Designing a nanobody against a Xanthomonas BRCT domain-containing protein

Target sequence: MELVYANAVPRKDRLIQVCFTGFSAADKEVLIALASESQLEVVTSVTKSLAFLCAGDNAGPAKISKARLQGVAVLTREQFEHLLSTGEVAA

Starting nanobody, numbered sequentially along the chain: QVQLQESGGGLVQAGSSLRLACAATGSVGFIARMGWYRQAPGKQRGMVAIIGLAGTGRYADSVKGRFTISRDNAKNTVYLQMNSLKPEDTATYYCHAKSYERGGGYLESYDYWGQGTQVTVSS

Structure prediction before any mutation:
């Protein structure tokens, strides 16, 4: 039997895309690891397929404005972590 | 749309174990939470265990220490390991999934349910 994980990887167009902006390098590494463990695709821009933008305190207005114009939800780190742990988007 | 396929129910004696599985298929993109609920005749459906993408399970008090929920995010499959089964665990067990989709600047949630699998625990 072939290794199951190689055949179980979702198609890229089915992965949930998330982008992180406005975090330190250390915090971003932690967030990317959480996203990877949760089978999320991390992208570096506000793509047309982006599920949500996760914005830290130092997020620039350009990415946030682009996300808003494209109808992309903007989450805080706390909302992202809550979503991963509970499956709920906190208000 | 997401479809849920349950398996693993049955008739067992008290003290036995069972393992339930539920696979989500279809357009299964962002399934943020999976879980198990149960309903015995004459009672309301109640949460047994739920699990998010990060893999931390939460349990009803009545099953803590006996049941373990886990999920394989790559397969969109949730499992419930049920140990030390009691007659009080007798119920129809339903798989549940909560998904999110983009909705004009917000994430919109959707709930999906399986058809249920019977677990009967005799004394």

All structures and binding changes here are computed predictions, not measurements.

1. Problem: Would I regret ordering R to L at position 33, L to F at 53 and R to V at 102? Solution: Probably; predicted binding gets far worse, and the variant has no reliable placement. In the starting design, CDR1's R33 forms a salt bridge with target E88, CDR2's L53 rests on target L84, and CDR3's R102 hydrogen-bonds to the target backbone at K48, L50 and Q70. Greasy side chains cannot supply those polar links, which may explain the loss.

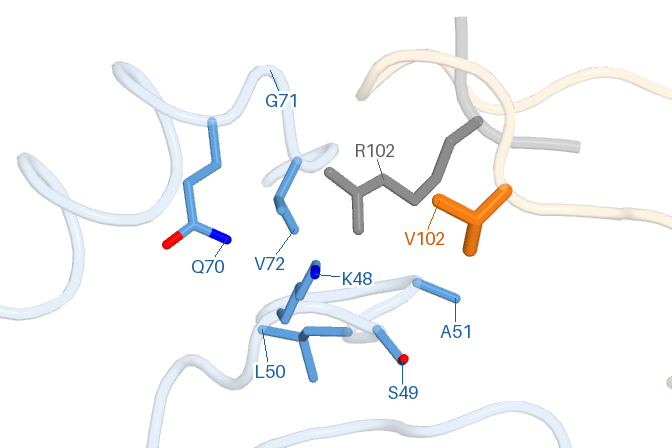
R to V at 102 near target K48, L50 and Q70, with the old side chain gray, the new one orange and the target blue. Each close-up shows one of several predicted models, with close polar atoms joined by dashes; the text counts only contacts that most of the models share.

2. Problem: Could you tell me whether G to S at position 29, G to E at 104 and L to I at 107 improve or spoil binding? Solution: They are predicted to spoil it. The nanobody shifts, CDR3's residue 107 trades target F52 for A73 and V89, and binder G105 loses its backbone bond to target G71. S29 and E104 contribute little contact in return.

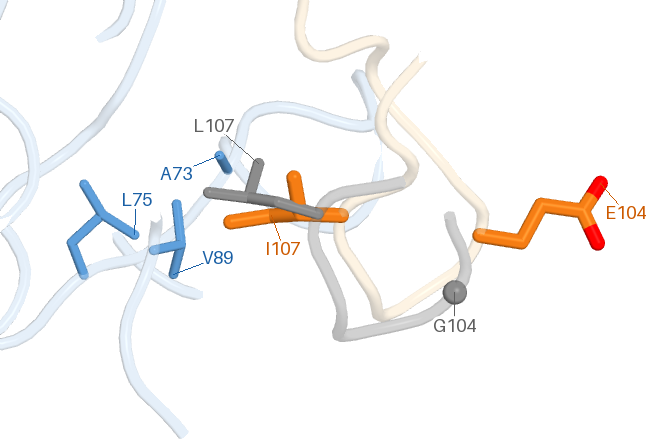
L to I at 107 and G to E at 104, with target A73, L75 and V89.

3. Problem: True or false: a variant with Y to L at position 100 and L to A at 107 would outperform the incumbent. Solution: False; it is predicted to underperform badly, and no trustworthy complex emerges. Binder Y100 lies against target L83 and V89 and hydrogen-bonds to the backbone of G87 and V89, while L107 covers target F52. Shrinking both CDR3 residues probably leaves this hydrophobic patch underfilled.

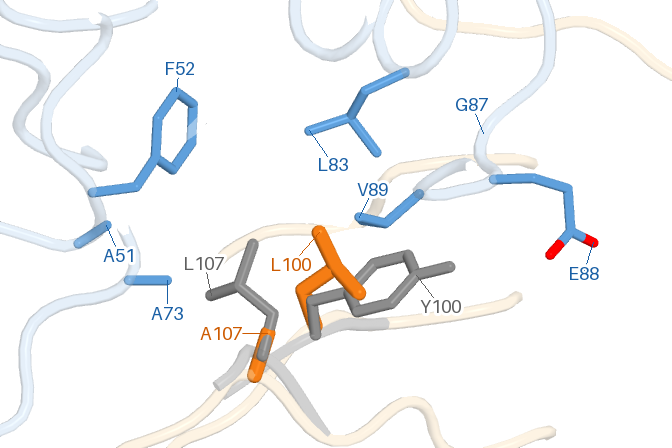
Y to L at 100 and L to A at 107, with target F52, L83, G87 and V89.

4. Problem: Quick check on G to S at position 52, L to S at 53 and A to L at 54: gain, loss or wash? Solution: A predicted gain, and the new incumbent. This CDR2 stretch previously relied on target L84. Now S52 meets target S85 and T86, S53 hydrogen-bonds to target S38, and L54 extends over target L34 and E37. Matching small polar residues to hydroxyls and leucine to a greasier surface plausibly helps, though the mutations share the credit.

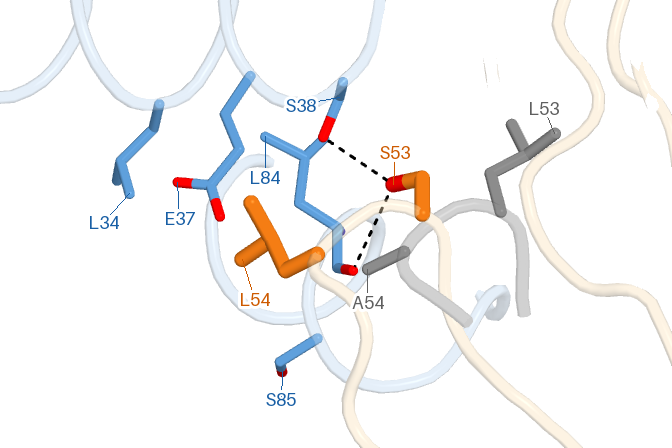
A to L at 54 and L to S at 53, with target L34, E37, S38 and L84.

5. Problem: Is G to T at position 26 an order I'd regret? Solution: Not really; predicted binding is about the same, and the incumbent stays. CDR1's G26 only grazes target K12, and threonine finds no lasting partner, so this position appears peripheral.

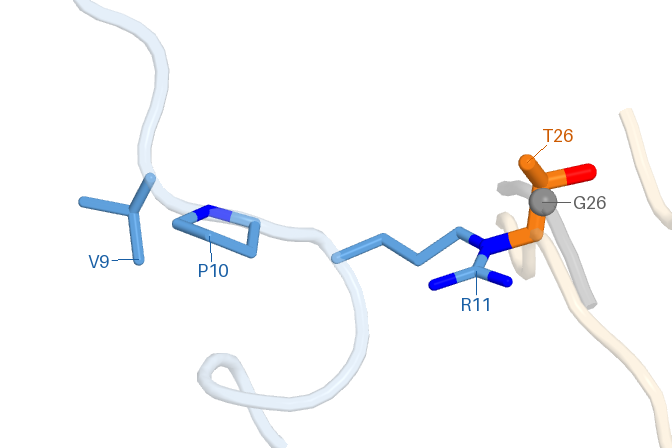
G to T at 26, with target V9, P10 and R11.

6. Problem: Do S to G at position 52 and Y to R at 106 tend to help or harm binding? Solution: They harm it greatly in the prediction, which cannot place the variant with confidence. Glycine removes the side chain that meets target S85 and T86, while arginine puts a charge where CDR3's Y106 brushes target G71 and A73. The starting design tolerates G52, so glycine alone may not explain this.

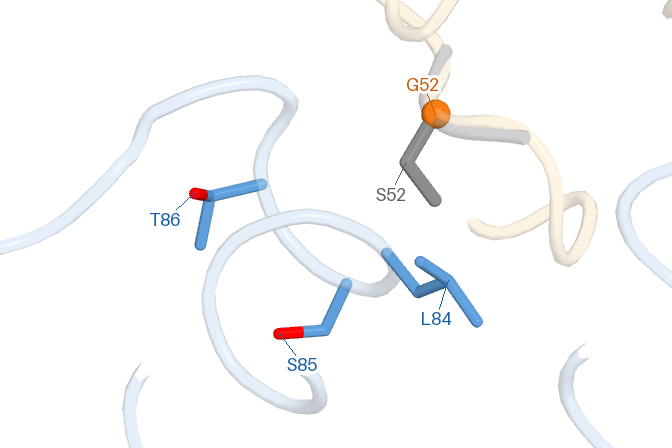
S to G at 52, with target L84, S85 and T86.

7. Problem: True or false: R to K at position 102 would beat the incumbent. Solution: True, it is predicted to bind better, and it takes over. Lysine keeps the hydrogen bonds to the target backbone at K48, L50 and Q70 and adds contact with V72. Its compact charged tip may suit those carbonyls, but such similar contacts do not fully explain the gain.

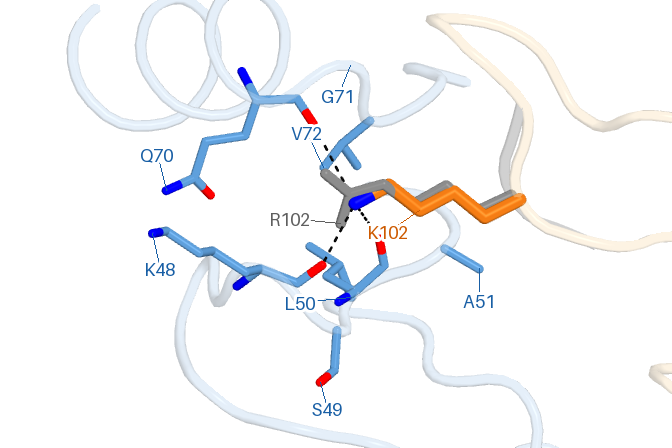
R to K at 102, with target K48, L50, Q70 and V72.

8. Problem: Gain, loss or wash for S to A at position 52 and L to V at 107? Solution: A modelled gain, and both mutations carry forward. A52 still sits against target S85 and T86, so serine's hydrogen bonds appear dispensable. V107 keeps target A51 and F52, adds A73 and makes a backbone bond with G71, while binder Y100 also reaches target F52. The shorter side chain may let CDR3 settle closer.

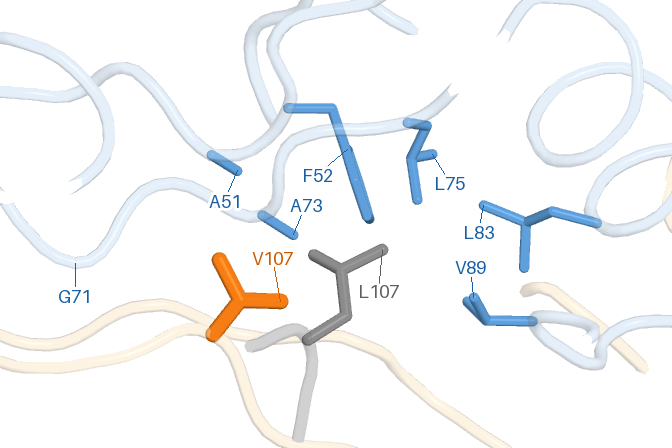
L to V at 107, with target A51, F52, G71 and A73.

9. Problem: Would I be sorry to order L to A at position 54, K to R at 102 and V to L at 107? Solution: Probably; predicted binding falls sharply. A54 gives up leucine's hold on target L34, E37 and L84. The nanobody moves, taking R102 to target S85 and T86, and L107 to target L83 and L84. All these residues appear in the starting design, suggesting that their fit depends on their neighbours.

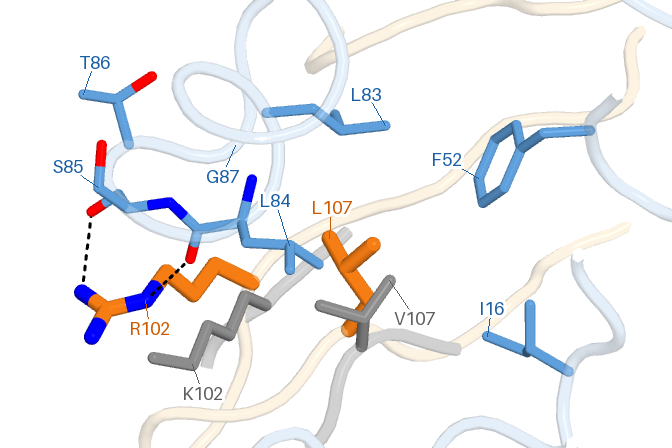
K to R at 102 and V to L at 107, with target F52, L83, L84, S85 and T86.

10. Problem: Please tell me whether L to V at position 54, Y to K at 100 and K to T at 102 improve or spoil binding. Solution: The model expects them to spoil it. V54 no longer reaches target L34. K100 gains a salt bridge with target E88 but drops F52 and V89, and T102 moves its hydrogen bonds to target A51, G71 and A73. The new polar links apparently fail to repay the lost hydrophobic contact.

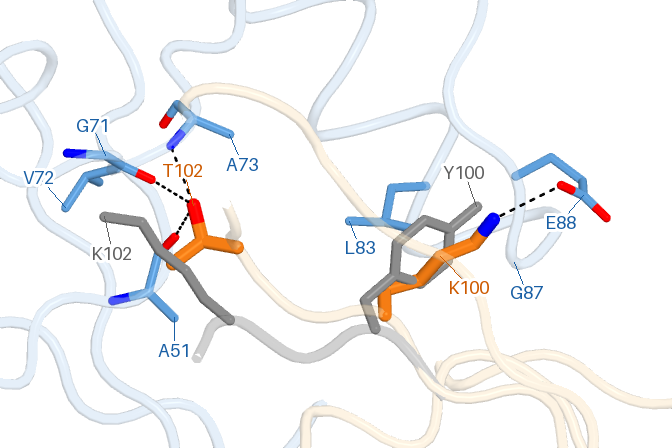
K to T at 102 and Y to K at 100, with target A51, G71, A73, L83 and E88.

11. Problem: True or false: L to I at position 54 would outdo the incumbent. Solution: False; the two roughly tie in the prediction, and leucine stays. Isoleucine misses target L34 but keeps E37, L84 and the backbone bond, so touching L34 seems optional.

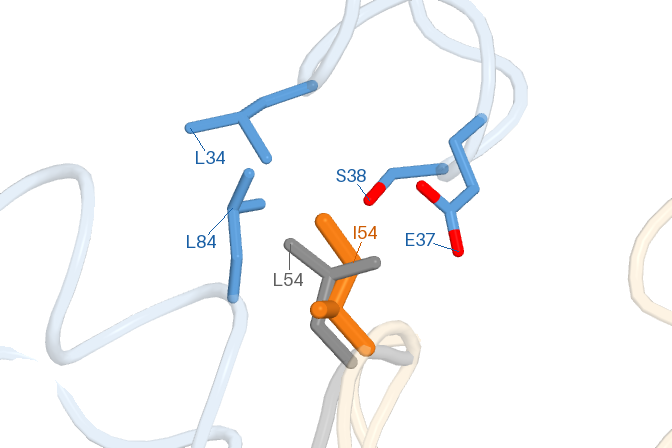
L to I at 54, with target L34, E37 and L84.

12. Problem: Sanity check on A to G at position 52, K to L at 98 and Y to R at 106: gain, loss or wash? Solution: A large predicted loss. The nanobody docks differently, with G52 off target S85 and T86, and R106 at target Q39 instead of G71. Leucine cannot keep the salt bridge from CDR3's K98 to target E88, a possible contributor.

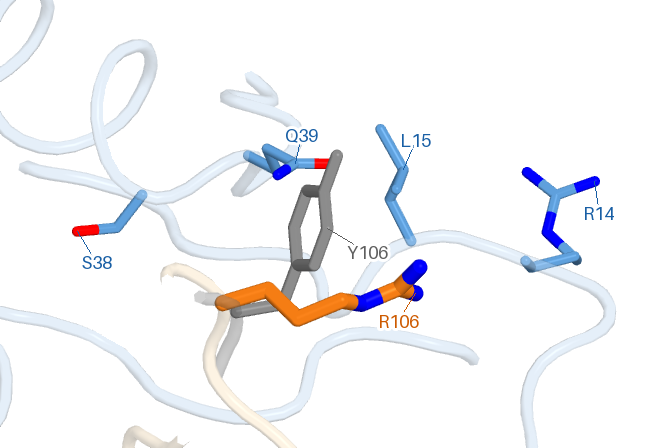
Y to R at 106, with target R14, S38 and Q39.

13. Problem: Would I regret a variant with A to G at position 52, K to S at 98 and V to L at 107? Solution: Probably; predicted binding is much worse. The nanobody again reorients. G52 leaves target S85 and T86, S98 loses the bridge to target E88, and L107 exchanges target A51 and A73 for L83 and L84. This variant and the previous one both alter 52 and 98, so their effects cannot be separated.

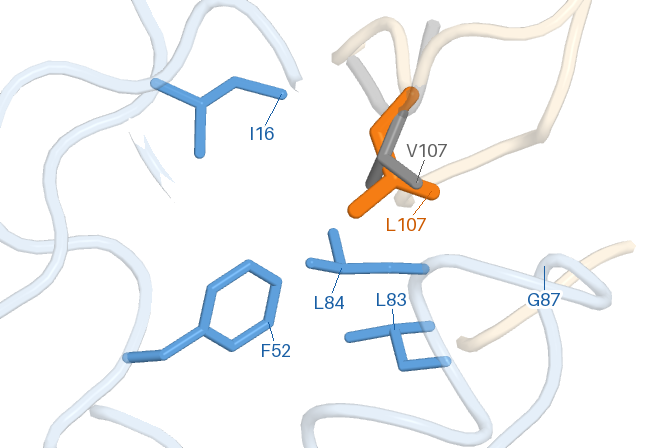
V to L at 107, with target F52, L83 and L84.

14. Problem: Could you say whether G to D at position 29 and R to H at 33 help or hurt binding? Solution: They are predicted to hurt it badly. H33 hydrogen-bonds to target E88 but lacks arginine's salt bridge and its bond to the target T86 backbone. D29 presses an acid against the target's hydrophobic I16. Either CDR1 change could be costly.

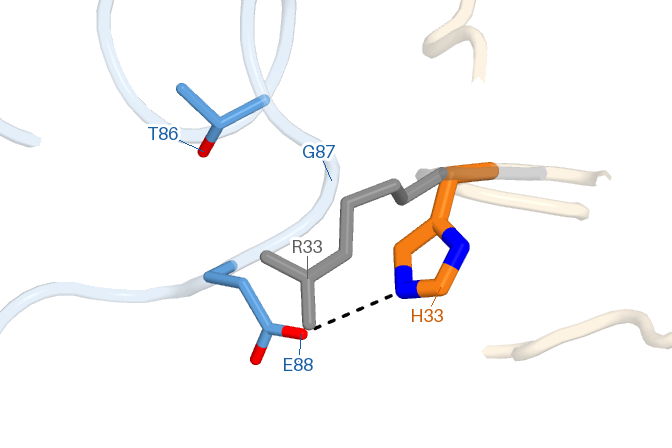
R to H at 33, with target T86, G87 and E88.

15. Problem: True or false: F to W at position 30, L to R at 54 and K to H at 102 would surpass the incumbent. Solution: False; the variant is expected to bind worse. CDR1's W30 adds target F52 and a hydrogen bond to the S38 backbone, and R54 forms a salt bridge with target E37. However, H102 loses the bonds to target L50 and Q70, and binder V107 leaves target F52 and A73. The weakened CDR3 grip may outweigh the additions.

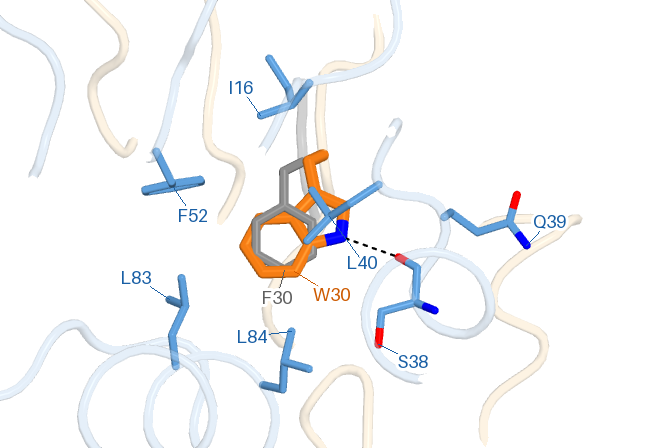
F to W at 30, with target I16, S38, L40, F52, L83 and L84.

16. Problem: Gain, loss or wash for V to D at position 28, S to M at 53 and G to D at 105? Solution: A predicted loss. M53 reaches target Q39 but cannot make serine's hydrogen bond to target S38, and binder L54 and N73 lose target E37, hinting at crowding. D28 only skims target I16, and D105's backbone bond to target G71 apparently does not compensate.

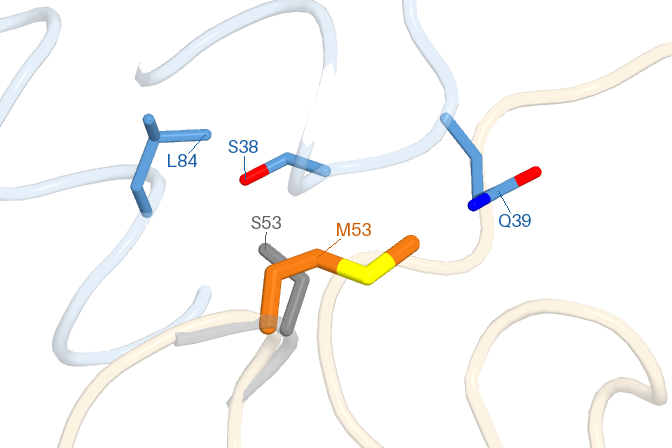
S to M at 53, with target S38, Q39 and L84.

The best design is variant 8, which carries A52, S53, L54, K102 and V107. It has a confidently modelled interface and is predicted to bind far better than the start.

Final sequence: QVQLQESGGGLVQAGSSLRLACAATGSVGFIARMGWYRQAPGKQRGMVAIIASLGTGRYADSVKGRFTISRDNAKNTVYLQMNSLKPEDTATYYCHAKSYEKGGGYVESYDYWGQGTQVTVSS

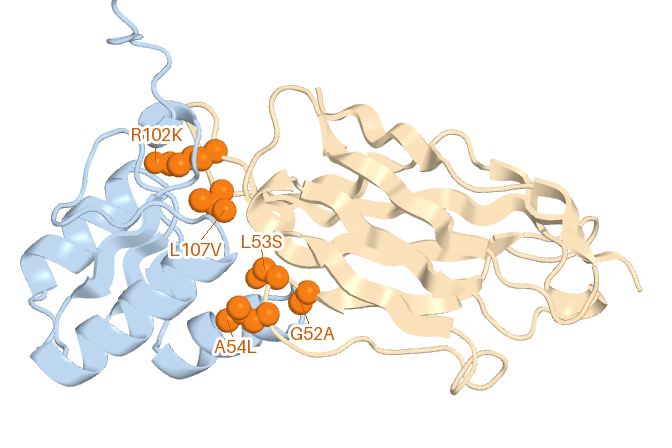
The final complex, with the target pale blue, the nanobody pale orange and side chains that differ from the start as orange spheres.

The predictions favor hydrophobic cover for the target's greasy surface: binder F30 against I16, L40, L83 and L84, Y100 against F52, L83 and V89, and a compact V107 against A51, F52 and A73. In CDR2, they favor a small side chain at 52, a serine at 53 for target S38, and leucine or isoleucine at 54 over target E37 and L84. Positive charges complete the interface, with binder R33 and K98 pairing with target E88, and K102 bonding to the target backbone at L50 and Q70.

The predictions argue against removing those charges, replacing Y100, enlarging 53, returning 52 to glycine or putting arginine at 106. These warnings all come from combined mutations, so each is tentative.